Side-chain replacements in a nanobody against a Nitratireductor Hpt domain

How can a binder cover oily side chains when charged and polar groups lie right beside them? Burying hydrocarbon is generally favorable, but taking water away from a charge is costly unless a partner replaces it. This largely helical site on an Hpt domain-containing protein from Nitratireductor poses that problem, mixing leucines, valine and methionine with aspartate, glutamate and glutamine.

The target sequence is: MSETIERRLFDLIQLERQTLGDKMLEREVLQLFLQQISDIQTGIAAADDRVRREMAHALAGSARALGAHALADAAARIETGRQEAADLEALIEAARQTRHLVEMRAASS

The starting nanobody is: QVQLVETGGGLVQPGGSLRLSCTASGFTISKYLMTWYRQAPGKQRELVAVISADGSHTNYTDSVRGRFTISRDNTKNMVYLQMNSLKPEDTAVYYCNVILFDSWGQGTQVTVSS

Computed backbone of the complex, before any changes:
């Protein structure tokens, strides 16, 4: 149950495939991803509609590529939806949860 | 506008060699990990090779290790894939990209016929 939720937040098997199991490449990729997440957390609420969609599009793509599916889905809702307050709150919460798992993974390498 | 253009593909015999090139425009590749992917008909795109921003670290999927070499020239904004000892299973469209980007060029077709 908890394992399934964590896999939706950060699929480590997919991460390993995307980094060829190479810890040095993984570290570099995770640091880039952490910066993208941080940019969303600090900037998306203040951005206008066009900028929010661009930020969300970029994040959705990166998150999907790295196995952060819950974050990718939340970003996709901002990218293509009406940008309701609940959608922004969900994106920020997914970013917070995903960041935690990414930081744990980066610390263990 | 951000573009990635792959060239150098072609039809080769098994055991042959090809050198693929990737030209990036609209951004500078020097700060990014660069990758080569390939996609065979009816299959998902798979990662083939990765190279660190300064070129000092590389890695490869097991099926190409020892046969393919990724390299980069940051002054020319280019990435390369030297492919030796080609096999029919290497037949695919090859794409270069930045590892976190989900924006793709047209790719370059490599066909190894036996």

All structures and outcomes here are predictions, with no affinity measurements behind them. Residues are numbered sequentially along each chain, without an antibody numbering scheme. Each step makes one or two replacements in the binder and is compared with the reference, the best design so far.

What happens with I99R and D102E together in CDR3, where I99 rests against target V29 and D102 against target G61? The pair is expected to make little difference, and the starting design remains the reference. R99 only grazes target S62, E102 finds no lasting partner, and binder L100 stops packing against S62. Meanwhile, binder A53 gains a backbone hydrogen bond to target E28, which may offset those losses.

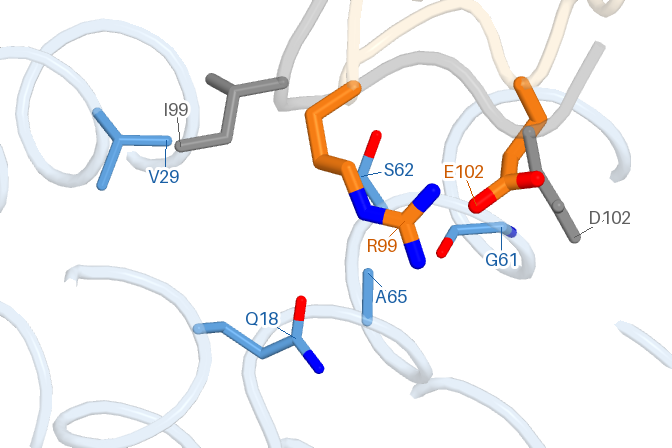
I99R and D102E are shown with old side chains in gray, new ones in orange, and target Q18, V29, G61, S62 and A65 in blue. Only one of the repeated predictions is pictured each time, with dashes for its possible hydrogen bonds; the text follows the consensus of the predictions, so the two can differ.

In CDR1, L33 lies against target L25 and E28, while binder H57 in CDR2 hydrogen-bonds to target D22 and contacts D22, M24 and L25. How does L33Q combined with H57F fare? It is expected to hurt badly, and no reliable binding pose emerges. Adding a polar amide beside a leucine and removing a hydrogen-bond partner could both be costly, though this step cannot separate them.

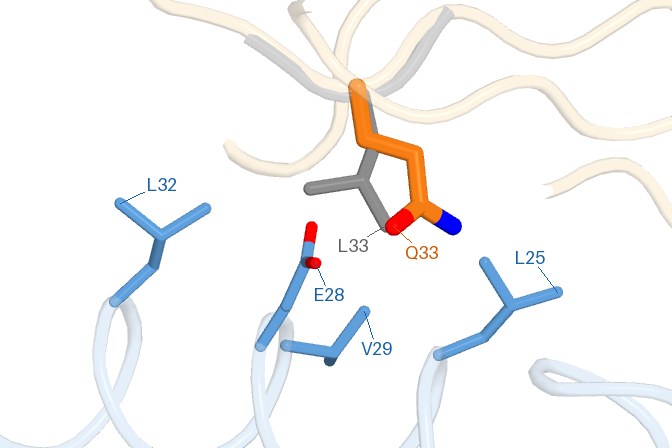
L33Q is overlaid on the earlier design's pose, near target L25, E28, V29 and L32.

V50 in CDR2 nestles against target L20 and L25. What does V50N do? This replacement is expected to hurt, and the binder cannot be placed with confidence. Asparagine is close to valine in size, but its amide needs hydrogen bonds that two leucine side chains cannot supply, which probably makes it a poor fit.

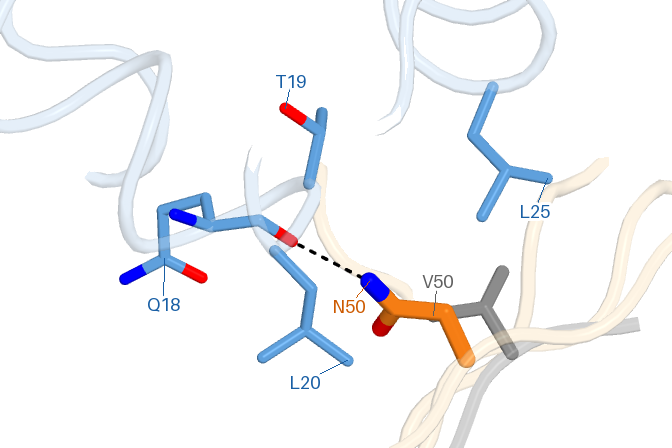
V50N appears beside target Q18, T19, L20 and L25.

What about H57F alone, changing the binder histidine that bonds to target D22 and leans on M24 and L25? It is expected to hurt, although less than it does together with L33Q. The pose is again uncertain. Phenylalanine keeps a flat ring but lacks histidine's nitrogens, so losing the bond to D22 is a plausible cause.

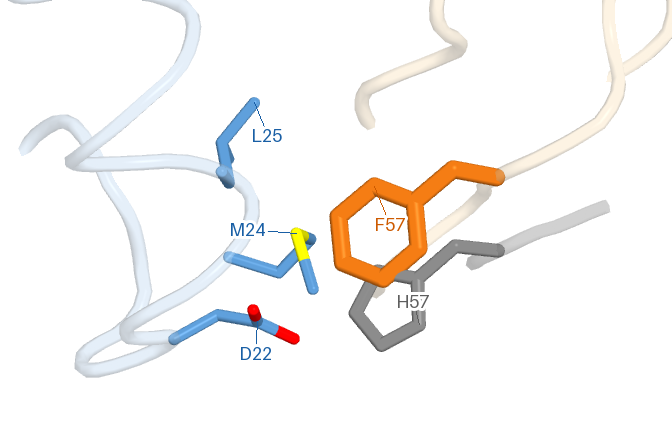
H57F is shown with target D22, M24 and L25.

L100 in CDR3 contacts target L32, F33, S62 and L66, and makes a backbone hydrogen bond to S62. What follows from L100G? It is expected to help greatly, and this design becomes the reference. G100 only brushes target G61, S62 and A65. Elsewhere, binder L33 gains contact with target V29, and binder A53 forms a backbone hydrogen bond to target E28. Binder N59, I99 and D102 lose their packing against target L20, V29 and G61, respectively. The contacts alone do not explain so large a gain. Perhaps the small, flexible glycine lets the other loops settle more comfortably.

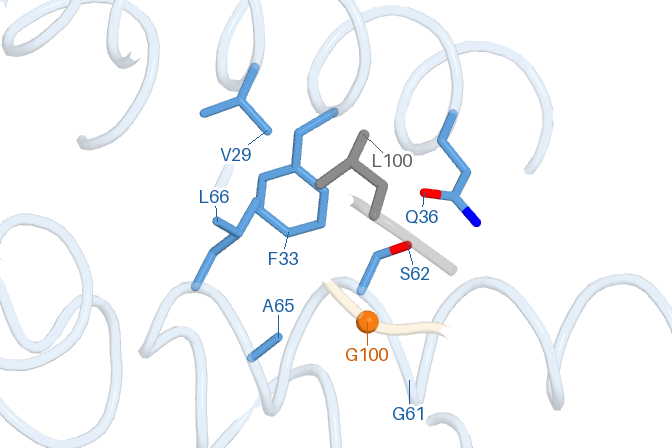
L100G is drawn among target V29, F33, Q36, G61, S62, A65 and L66.

Within CDR2, A53 now bonds through its backbone to target E28, and binder H57 still engages target D22, M24 and L25. How do A53S and H57Y perform together? They are expected to hurt severely and are not kept. With no dependable pose, the reason is a guess: tyrosine may be too large for the histidine's place, and serine's share is unknown.

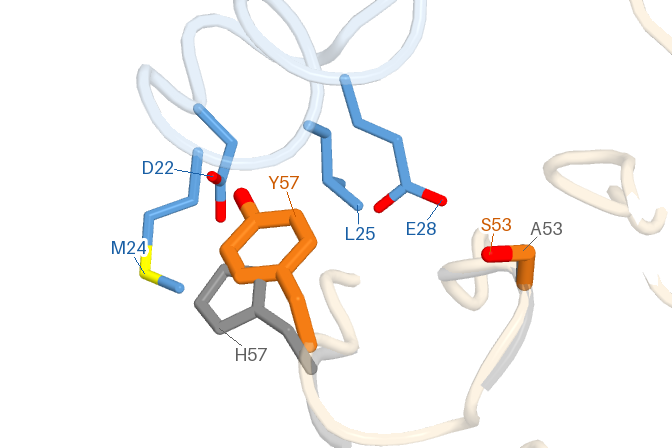
H57Y and A53S are overlaid on the earlier design's pose, with target D22, M24, L25 and E28.

Binder T28 in CDR1 has no persistent contact with the target. Does T28S change anything? Predicted binding is essentially unchanged, so the reference keeps threonine. Serine makes no lasting contact either, and losing a methyl group away from the interface presumably matters little.

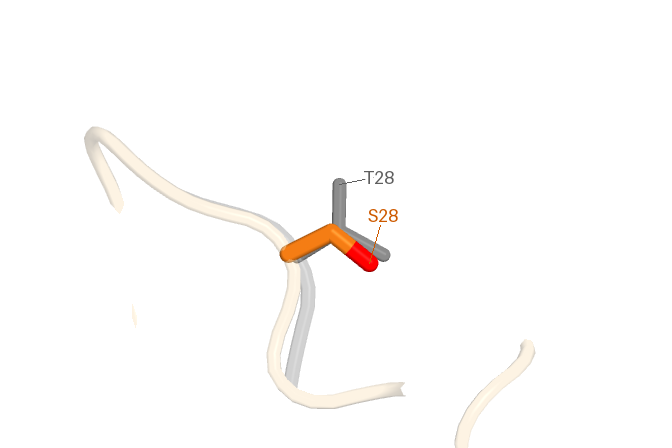
T28S is shown with no target residue near enough to draw.

What does H57Y do by itself, at the binder position that hydrogen-bonds to target D22 and touches M24 and L25? It is expected to hurt badly, even without A53S. No trustworthy pose results. Tyrosine can donate a hydrogen bond, but from much farther out than histidine. Taken with the phenylalanine result, this suggests that the site needs both a compact ring and a well-placed donor.

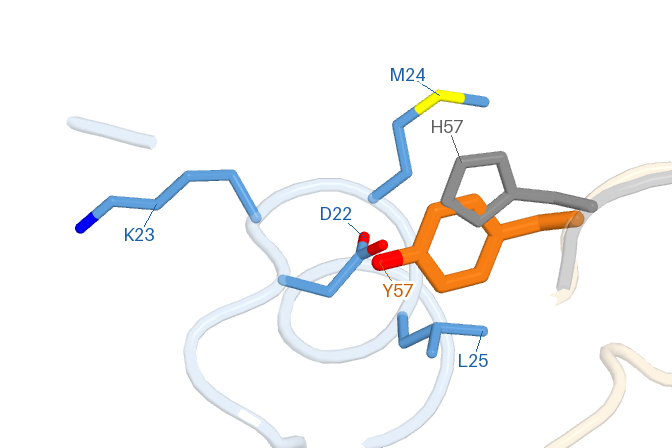
H57Y is overlaid on the earlier design's pose, beside target D22, K23, M24 and L25.

In CDR2, V50 sits against target L20 and L25, while its neighbor I51 only skims L25. What comes of V50M with I51V? The pair is expected to help, and both replacements join L100G in the reference. M50 contacts target T19 as well as both leucines, V51 has no regular partner, and binder L33 loses its packing against target E28. Methionine's longer, flexible nonpolar chain may cover this patch more fully, but neither replacement is tested alone, so neither can take the credit.

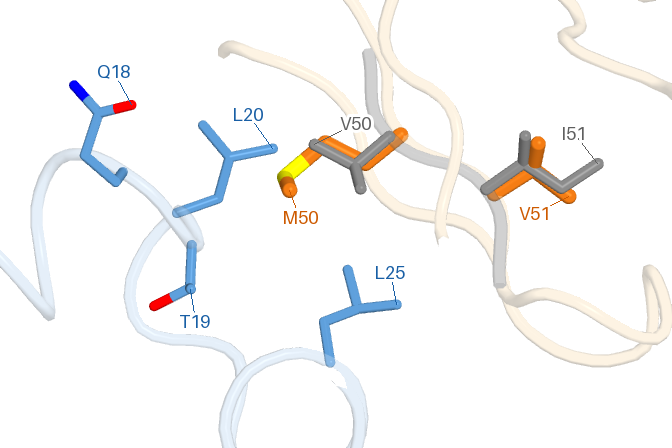
V50M and I51V appear with target Q18, T19, L20 and L25.

Binder L33 now rests on target L25. How does L33K fare? Lysine is expected to hurt greatly, and leaves the binding pose unresolved. Although target E28 is nearby and could in principle form a salt bridge, the cost of burying a charge beside target L25 and V29 probably dominates.

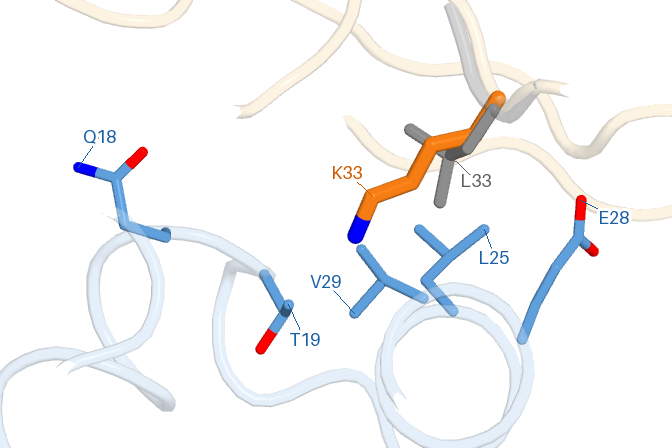
L33K is overlaid on the earlier design's pose, with target Q18, T19, L25, E28 and V29.

And L33R, replacing the same leucine against target L25? It too is expected to hurt severely, with no convincing placement of the binder. Arginine spreads its charge over a broader group than lysine does, but it is likely still too long and polar for this spot.

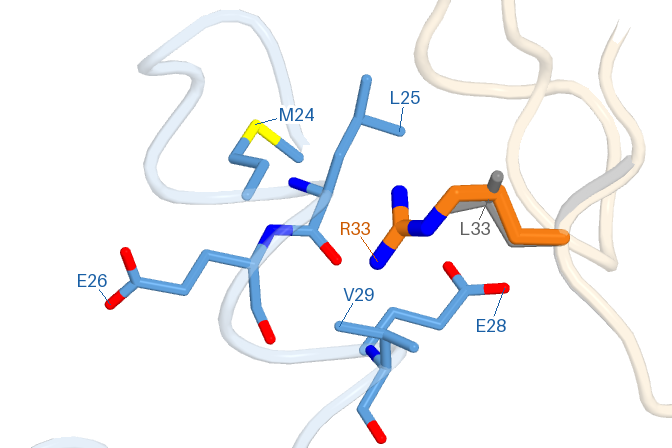
L33R is overlaid on the earlier design's pose, near target M24, L25, E26, E28 and V29.

Binder M50 spans target T19, L20 and L25. What is the effect of M50F? It is expected to hurt a great deal, so methionine stays. The complex has no reliable pose. Since valine and methionine are both accommodated, being nonpolar seems insufficient here: a broad, rigid ring may not fit where a small or flexible chain does.

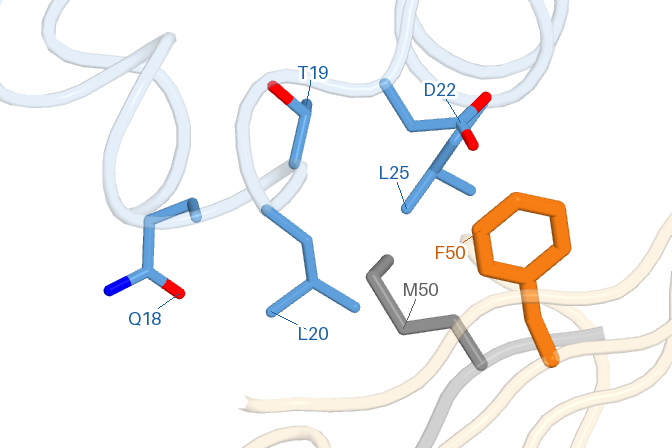
M50F is shown beside target Q18, T19, L20, D22 and L25.

What happens when L33H puts histidine in place of the CDR1 leucine that contacts target L25? The replacement is expected to hurt badly. H33 makes only glancing contact with target V29 and L32, and a hydrogen bond that the reference has between binder D102 and the target's own H57 disappears. A polar ring probably matches this largely oily surface poorly.

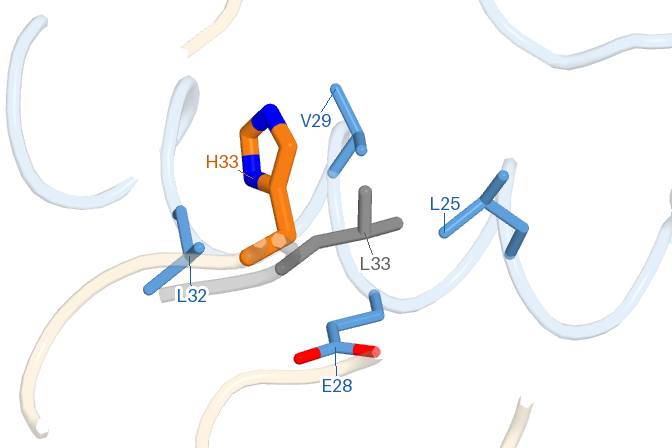
L33H is drawn with target L25, E28, V29 and L32.

T58 in CDR2 lightly brushes target D22. What does T58N bring? It is expected neither to help nor to hurt, and is not carried forward. N58 brushes D22 just as lightly, suggesting that either small polar residue serves at this edge of the interface.

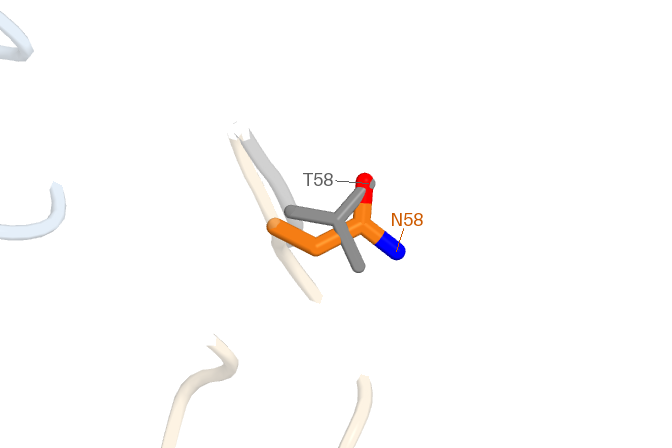
T58N is shown with no target residue close enough to be included.

G100 in CDR3 lies just within reach of target G61, S62 and A65. How does G100K compare? It is expected to hurt greatly, and glycine remains. K100 makes a backbone-to-backbone hydrogen bond with target S62 and binder I99 regains target V29, while binder D102 loses its bond to target H57. The gained contacts resemble those seen with leucine at position 100, so a large side chain here may hold the loop in a less favorable arrangement.

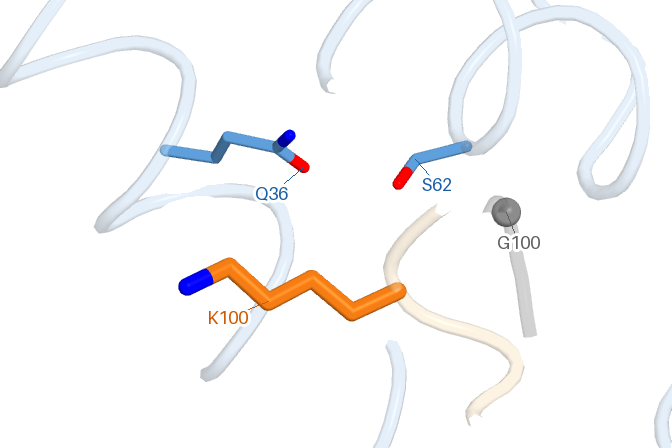
G100K is shown near target Q36 and S62, with the old binder overlaid on the new pose.

What does L33P do to the CDR1 position that leans on target L25? Proline is expected to help, and it enters the reference. P33 packs against target E28. Binder M50 loses its packing against target T19 and L20, and binder D102 loses its hydrogen bond to target H57, so that bond appears dispensable. These contacts do not account for the improvement. Proline is compact and nonpolar, unlike the other replacements tried here, and its restricted backbone may also steady the loop.

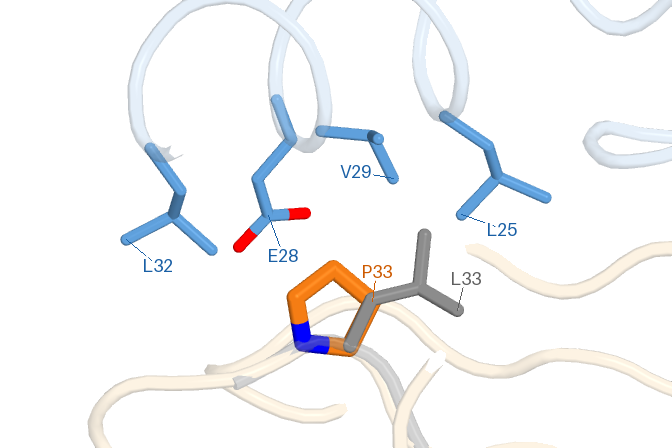
L33P appears beside target L25, E28, V29 and L32.

S52 in CDR2 grazes target L25 and E28, and D102 in CDR3 grazes target H57. What results from S52P with D102N? Together they are expected to hurt severely, and neither is kept. P52 settles against target L25, while N102 contacts target H57 and hydrogen-bonds to its backbone. Binder Y32 gains target L32, and binder M50 recovers target T19 and L20. However, binder H57 no longer packs against target L25, nor binder N59 against target D22. Disturbing these CDR2 contacts may outweigh the gains, although the effects of the two replacements cannot be separated.

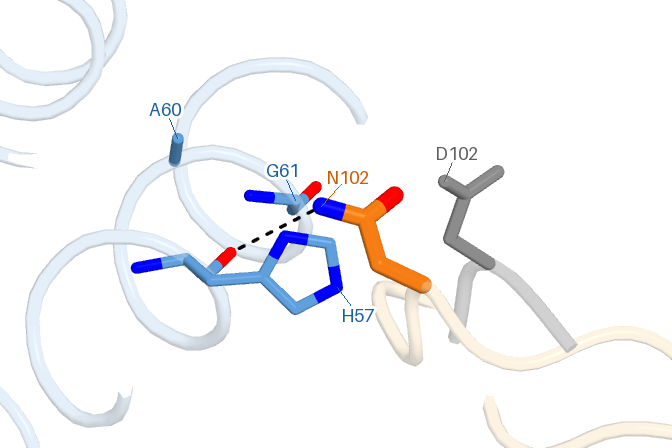
D102N is shown with target H57, A60 and G61.

The best design overall carries L33P, V50M, I51V and L100G. It is predicted to bind far better than the starting nanobody, with a confidently modelled interface.

Its sequence is: QVQLVETGGGLVQPGGSLRLSCTASGFTISKYPMTWYRQAPGKQRELVAMVSADGSHTNYTDSVRGRFTISRDNTKNMVYLQMNSLKPEDTAVYYCNVIGFDSWGQGTQVTVSS

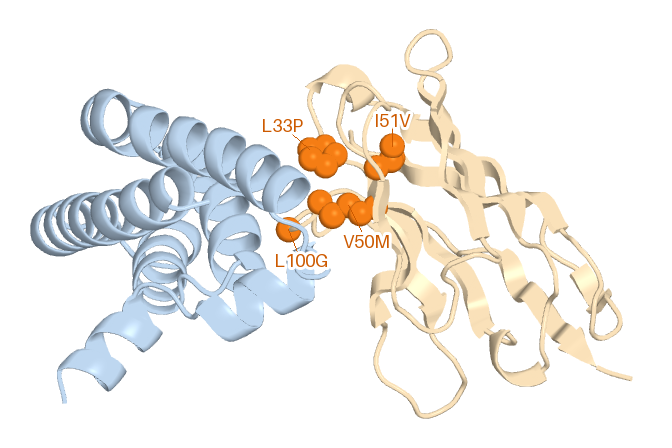
The whole final complex is shown with the target in pale blue, the binder in pale orange, and side chains that differ from the start as orange spheres.

What, then, does this target want from a binder? The predictions favor an interface centered on CDR2. Binder H57 and N59 both hydrogen-bond to target D22, with the histidine also covering target M24 and L25 and the asparagine covering target L20. Binder M50 rests on target L25, and the backbone of binder A53 bonds to target E28. Around this core, binder P33 meets target E28, framework L47 meets target Q18 and L20, and binder I99 meets target L66.

Within the binder, the predictions favor histidine at 57, a compact nonpolar residue at 33 with proline ahead of leucine, and glycine at 100. At 50 they favor a nonpolar chain without a ring, the best result coming from methionine paired with V51. They disfavor phenylalanine or tyrosine at 57, positively charged or polar residues at 33, asparagine or phenylalanine at 50, leucine or lysine at 100, and the combination of S52P with D102N. Conservative replacements at 28 and 58 make little difference, and added contacts do not by themselves mean better predicted binding.